# Reshaping a nanobody against a Paracoccus SH3 domain protein

The target is an SH3 domain-containing protein from *Paracoccus tegillarcae*.

Target sequence: MRRAHVSALLALTIATGCAAGSGAVVKGAGSDDLLKLRGGPGLDQEIIIGLPDGARLTRQNCVTNNGKVWCWVFLTEKPSVSGYVSADYLAHR

Starting nanobody, numbered sequentially: DVQLVESGGGLVQPGGSLRLSCAASGRTFSDSVMGWFRQAPGKAREFVVAIFGDGDTFDAVSLEGRFTISRDNAKNTVYLQINSLRPEDTAVYYCASWRVRDSDVRSLKNYDEYWGQGTLVTVSS

Predicted starting complex, target first:
């Protein structure tokens, strides 16, 4: 449970996913691969762009599809770049 | 197809500066994301910084603020300015380009990515 969850007695702060979101970084895509940012939550959804390990994302709401968790994110430095990524490749900042 | 050629590497002293260049040729430059990666001896290749066609940039969280990317779309060239060089910046620096494919929703691998052959930067006293 995050610090925000307990402070989440203030808890509405992040737990709803409607807030500003939480800081994340792309991790685990690999040195020669890119995490696929997609238009929807699933591997069959269009790829918008590839994001390299180390890119900063702001994570918002997540959904589960076919047993995999997908989160809506945006690139922190360029919020117009937004979409779904597999949560398997998100680390906390 | 896109071809990428890096230049500007060399031997520099700690505290020095270099500007790397990446000349791109091929289909479409202005709608591609361009970026720099580096690979130090014995390490995995790591992301450094990238730039969109409109000039917006993002960098790796581990390298905050030390590297500046710019692009000149008229010359199809991307630059990496490295200041205050340290010995740990010794690496082969690779230019990369990738673009969004907007029409193939059923392909799992439906975007293009291109890599240069790299330019060596050595920081040594």
């Amino acid at each position: 449970m995050r610090r925000a969850h307990v402070s989440a007695l203030l808890a509405l702060t992040i737990a709803t996913g409607c807030a500003a979101g939480s800081g994340a970084v792309v991790k685990g895509a690999g040195s020669d691969d890119l995490l696929k940012l997609r238009g929807g939550p699933g591997l069959d959804q269009e790829i918008i762009i590839g994001l390299p390990d180390g890119a900063r994302l702001t994570r918002q709401n997540c959904v589960t599809n076919n047993g995999k968790v997908w989160c809506w994110v945006f690139l922190t430095e360029k919020p117009s770049v937004s979409g779904y990524v597999s949560a398997d490749y998100l680390a906390h900042r | 197809d896109v071809q990428l050629v890096e230049s500007g590497g060399g031997l520099v002293q700690p505290g020095g500066s270099l500007r790397l260049s990446c000349a791109a040729s091929g289909r479409t430059f202005s709608d591609s994301v361009m970026g720099w990666f580096r690979q130090a001896p014995g390490k995995a290749r790591e992301f450094v910084v990238a730039i969109f066609g409109d000039g917006d940039t993002f960098d790796a969280v581990s390298l905050e603020g030390r590297f500046t990317i710019s692009r000149d779309n008229a010359k199809n060239t991307v630059y990496l300015q490295i200041n205050s060089l340290r010995p740990e910046d010794t690496a082969v620096y690779y230019c990369a380009s990738w673009r969004v494919r907007d029409s193939d929703v059923r392909s799992l691998k439906n975007y293009d990515e291109y890599w240069g052959q790299g330019t060596l930067v050595t920081v040594s006293s």

All structures and binding outcomes here are computed predictions, not measurements.

## Trial 1: S107Y and L108D

In the binder's CDR3, S107 grazes target I47, and L108 brushes target R38, L43 and I47. Predicted binding is improved, and this variant becomes the baseline. Y107 stays peripheral, while D108 gains a salt bridge to target R38 and a backbone hydrogen bond with K36. An acid plausibly suits this basic patch, though neither replacement is tested alone.

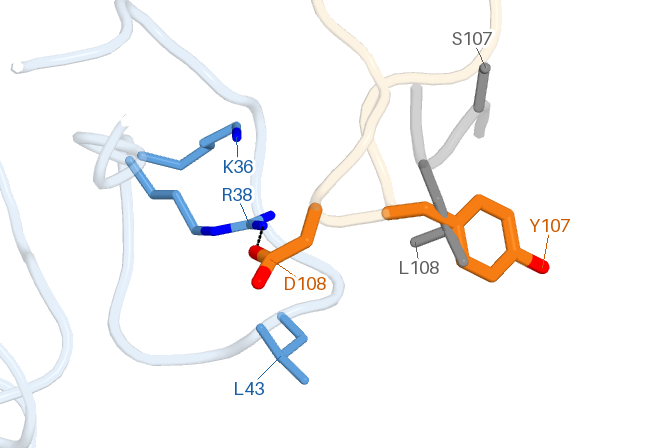
L108D and S107Y near target K36, R38 and L43, with old side chains gray, new ones orange and target residues blue. The close-ups each come from a single predicted structure, whose polar contacts are dashed; the text goes by what most predictions agree on, which may be fewer bonds.

## Trial 2: V100P and K109V

Also in CDR3, V100 rests against target I47 and I48, and K109 skims target D33. The pair scores far below the baseline. No reliable binding mode emerges, so contacts cannot explain the loss.

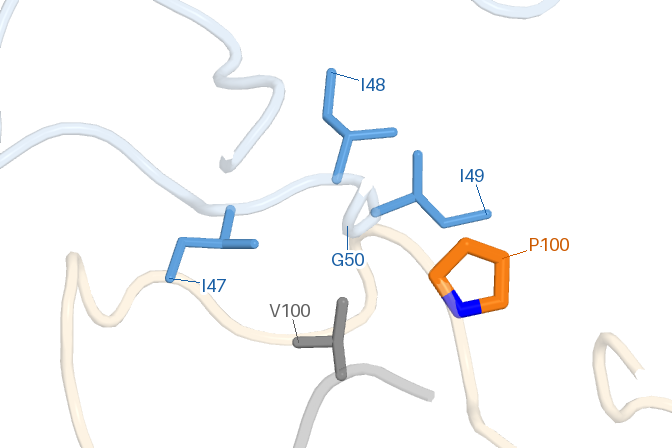
V100P overlaid on the baseline pose, near target I47, I48, I49 and G50.

## Trial 3: V100P and V105E

The proline now comes with a replacement of CDR3 V105, which lies against target E46. This variant underperforms heavily in silico and cannot be placed with confidence. Repulsion between the new glutamate and target E46 may contribute, as may the proline.

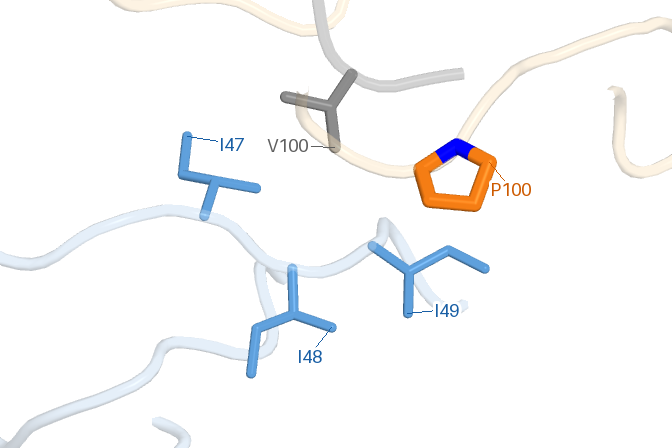
V100P superimposed on the baseline complex beside target I47, I48 and I49.

## Trial 4: W98A and Y107E

CDR3 W98 covers target L34 and G50 and hydrogen-bonds to the G50 backbone; binder Y107 just reaches target R38 and I47. The change is computed to be strongly unfavorable, leaving the docking uncertain. Alanine supplies neither the indole's surface nor its hydrogen bond, making it the likelier cause.

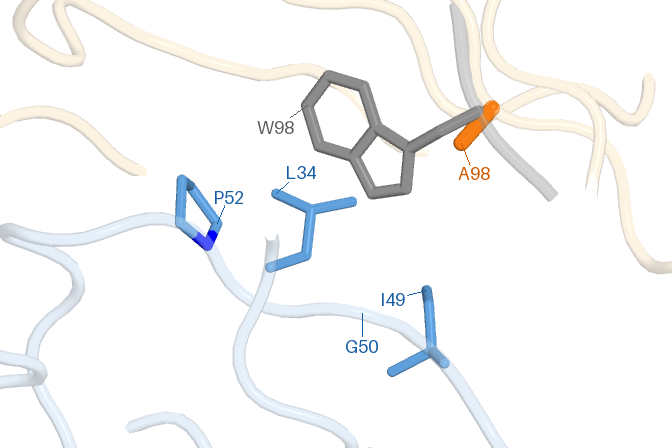
W98A overlaid on the baseline pose, with target L34, I49, G50 and P52.

## Trial 5: D108L and K109V

Binder D108 engages target K36 and R38, while its neighbor K109 lightly contacts target D33. Predicted binding is reduced. V109 finds target I47, but L108 has no lasting partner and binder V105 leaves target E46. The new nonpolar contact apparently cannot make up for those lost.

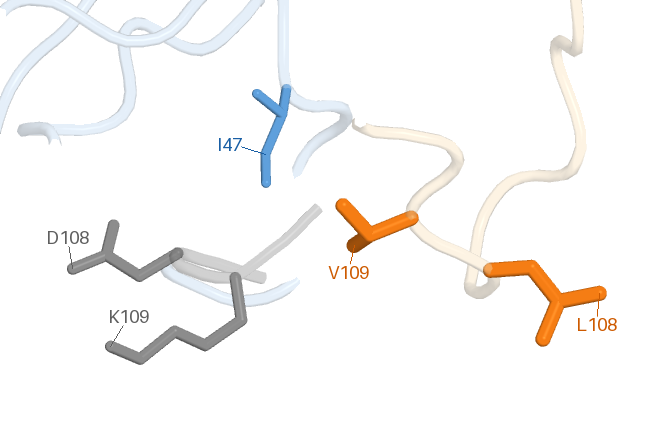
D108L and K109V beside target I47.

## Trial 6: D54Q and K109N

CDR2 D54 forms a salt bridge with target K78, and CDR3 K109 sits at the edge of target D33. The variant scores well below the baseline, with no dependable pose. Neutralizing a partner of target K78 is a reasonable suspect, although both charges go together.

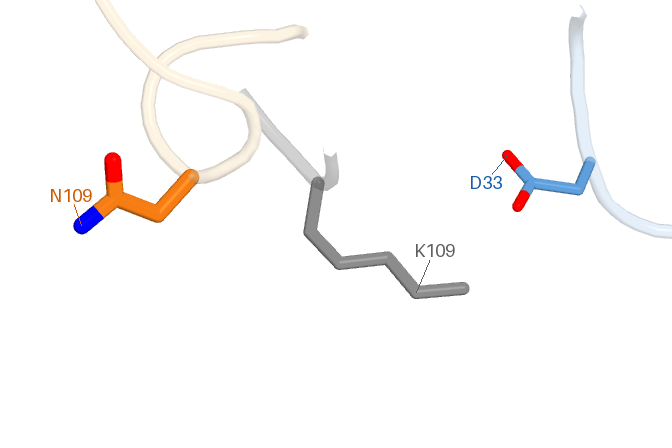
K109N superimposed on the baseline complex near target D33.

## Trial 7: F58W and V100I

CDR2 F58 nestles among target P52, A55, L75 and E77, while CDR3 V100 meets target I47 and I48. Enlarging both sharply reduces predicted binding. W58 trades target E77 for L51, and I100 only grazes target I48. Binder V61 also loses its backbone hydrogen bond with target G54, suggesting that the added bulk shifts the fit.

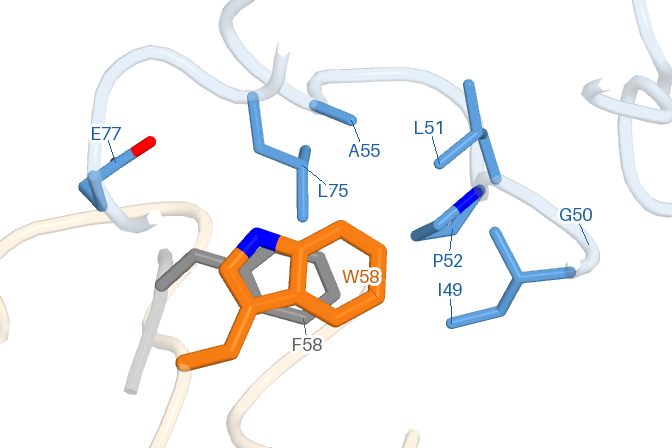
F58W among target L51, P52, A55, L75 and E77.

## Trial 8: D56K and D108E

Both binder aspartates make salt bridges, CDR2 D56 with target K78 and CDR3 D108 with target R38. The pair is computed to be highly unfavorable, and no trustworthy complex results. Lysine facing lysine probably repels, and the longer glutamate may also fit poorly.

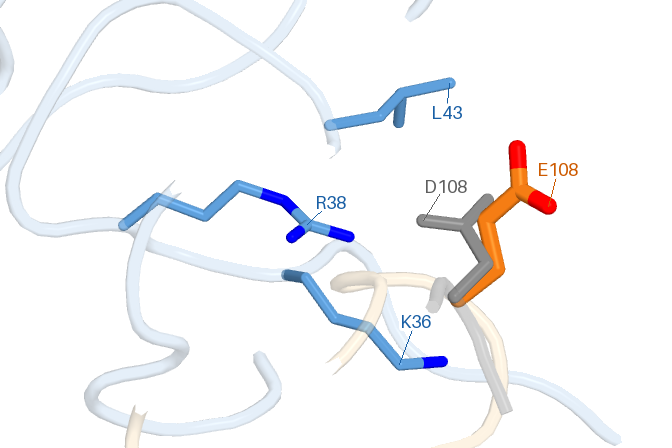
D108E overlaid on the baseline pose, near target K36, R38 and L43.

## Trial 9: D56S and Y111F

Binder D56 pairs with target K78, and CDR3 Y111 lies across target L34, I49 and G50. This variant underperforms the baseline in silico. F111 keeps those neighbors and adds target K36 and I47, while S56 hydrogen-bonds to target K78. A neutral hydroxyl may be a weak substitute for the charge.

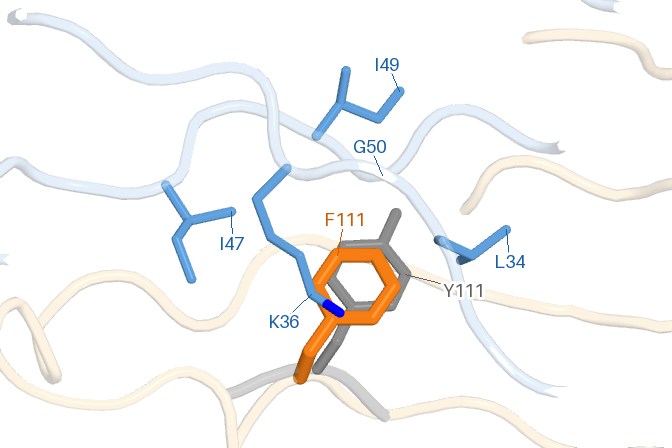
Y111F against target L34, K36, I47, I49 and G50.

## Trial 10: M34I and E113P

CDR1 M34 has no persistent target contact, and CDR3 E113 brushes target D32 and L34. The variant scores above the baseline and takes its place.

Binder I34 still makes no stable contact, but P113 settles against target L34. Backbone hydrogen bonds appear between binder R101 and target I48, and between binder D59 and target E77. Binder V100 moves from target I48 to I49, and the D108 salt bridge to target R38 disappears. Proline may help by stiffening the loop and removing an acid near target D32, though M34I could act indirectly.

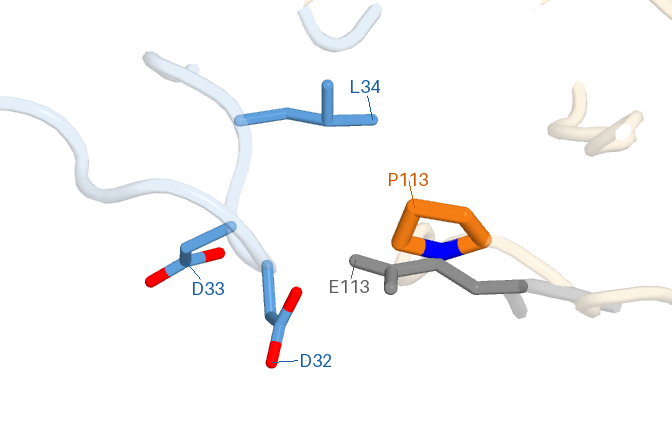
E113P beside target D32, D33 and L34.

## Trial 11: V100P and K109V

In the new baseline, binder V100 leans on target I49 and binder K109 has no regular partner. Predicted binding is essentially unchanged, and the baseline stays. P100 contacts target I48, and V109 reaches target A29 and Y89 and makes a backbone hydrogen bond with K36. Losing binder D112's salt bridge to target K36 may offset these gains. The same pair is very costly in trial 2, so its effect depends on the surrounding sequence.

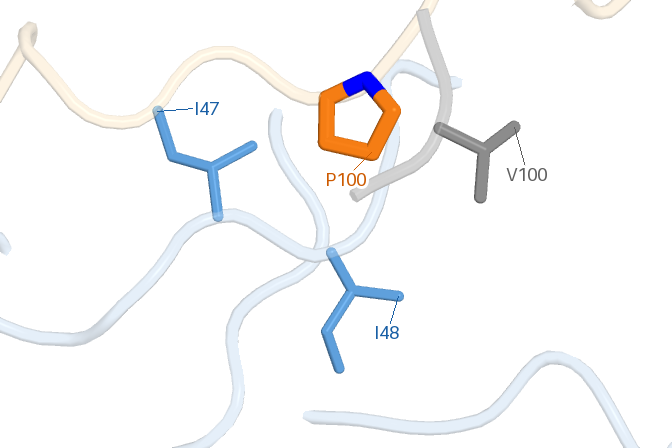
V100P next to target I47 and I48.

## Trial 12: D56E and F58L

In CDR2, D56 holds target K78, and F58 occupies the patch around target P52 and L75. The replacements score far below the baseline and yield no convincing pose. Charge and hydrophobicity are preserved, so side-chain length or shape probably matters at one or both positions.

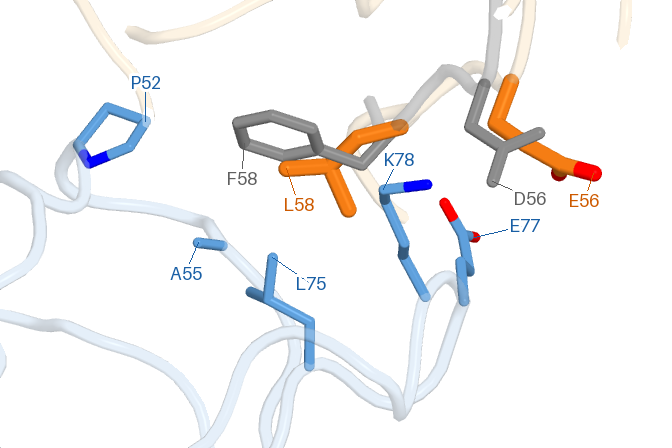
F58L and D56E with target P52, A55, L75, E77 and K78.

## Trial 13: V100P and R106S

CDR3 V100 touches target I49, whereas binder R106 makes no sustained contact. The combination is computed to be unfavorable. P100 keeps target I49 and S106 stays free, but contacts lapse between binder F52, W98 and D112 and target I49, G50 and K36, respectively. An altered loop conformation could be responsible.

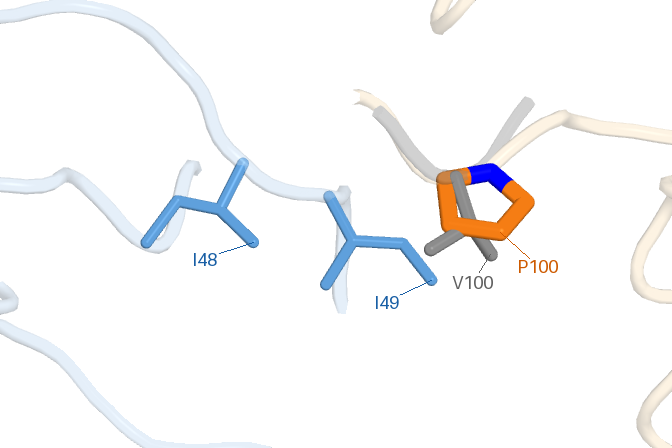
V100P alongside target I48 and I49.

## Trial 14: F58T and Y111M

Two binder rings are replaced: F58, set among target P52, A55, L75 and E77, and Y111, now on target I47. Predicted binding is greatly reduced. Both new side chains make only glancing contact, and binder A60 and V61 lose backbone hydrogen bonds with target R56 and G54. Threonine is likely too small for the patch, though Y111M may share the cost.

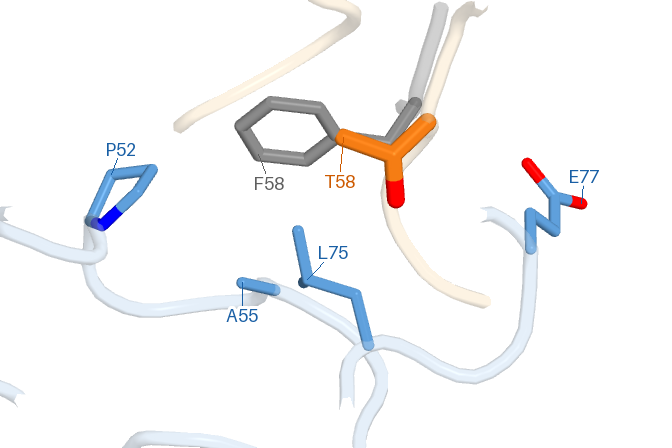
F58T facing target P52, A55, L75 and E77.

## Trial 15: D56F and R101S

Binder D56 bridges to target K78; CDR3 R101 bridges to target E46 and lies along I48. In silico, the variant underperforms by a wide margin. F56 still touches target K78 and S101 keeps the backbone bond to target I48, but both salt bridges vanish, which probably explains much of the loss.

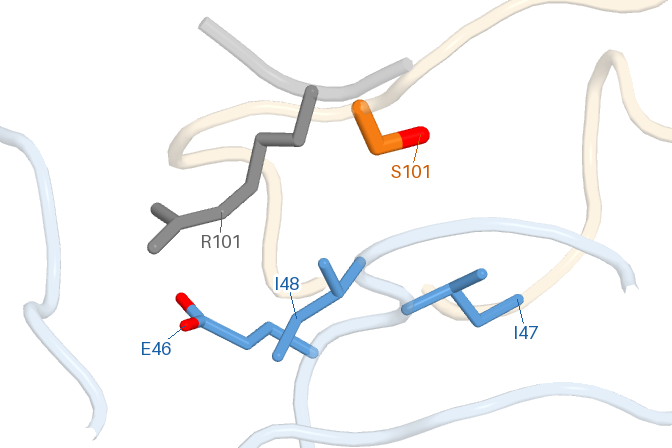
R101S near target E46, I47 and I48.

## Trial 16: F52N and D59N

CDR2 F52 contacts target I49, L75, K78 and V81. Binder D59 pairs with target R56, despite sitting near acidic target E77. This variant scores far below the baseline, and its placement is unresolved. Losing a hydrophobic anchor and a salt bridge presumably outweighs any relief of repulsion.

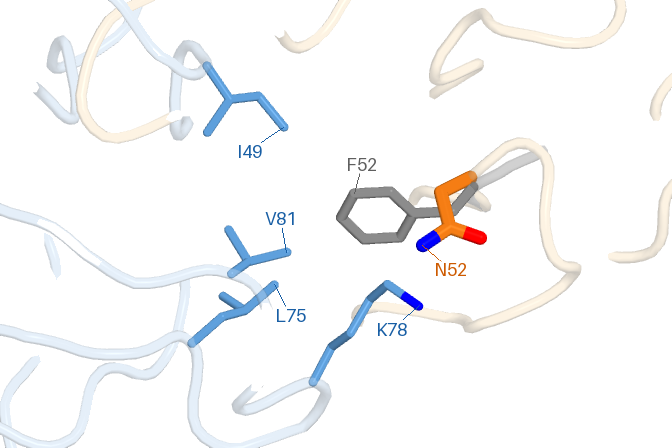
F52N overlaid on the baseline pose, among target I49, L75, K78 and V81.

## M34I, S107Y, L108D and E113P together

The best design comes from trial 10, carries these four replacements and scores far above the starting nanobody in predicted binding.

Final sequence: DVQLVESGGGLVQPGGSLRLSCAASGRTFSDSVIGWFRQAPGKAREFVVAIFGDGDTFDAVSLEGRFTISRDNAKNTVYLQINSLRPEDTAVYYCASWRVRDSDVRYDKNYDPYWGQGTLVTVSS

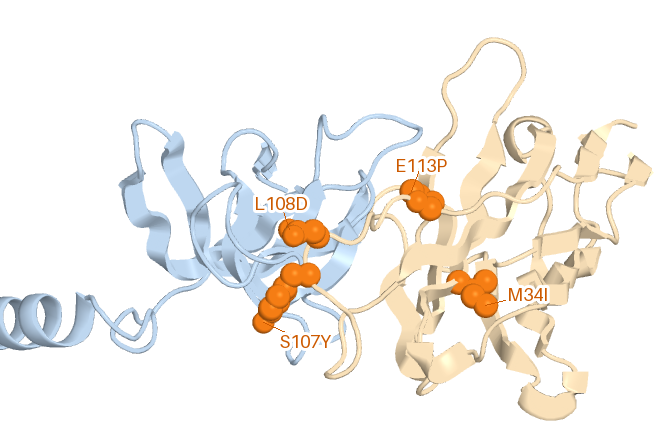
The final complex, with the target pale blue, the binder pale orange and the side chains of M34I, S107Y, L108D and E113P as orange spheres.

## What this target wants from a binder

The predictions favor an aromatic core: binder F52 and F58 on the nonpolar surface around target I49, P52 and L75, and binder W98 over target L34 and G50. Framework F37 and F47 also cover target P52, while binder A60 and V61 add backbone hydrogen bonds.

Around that core they favor complementary charges: binder D54 and D56 for target K78, D59 for target R56, D112 for target K36, R45 for target D32 and R101 for target E46. The binder pairs Y107 with D108 and I34 with P113 each improve predicted binding, though D108's salt bridge does not persist.

The predictions argue against resizing the core aromatics or removing the charges facing target K78. Proline at binder position 100 appears only in variants that are neutral or worse. Because every trial pairs two replacements, these single-position preferences remain inferences.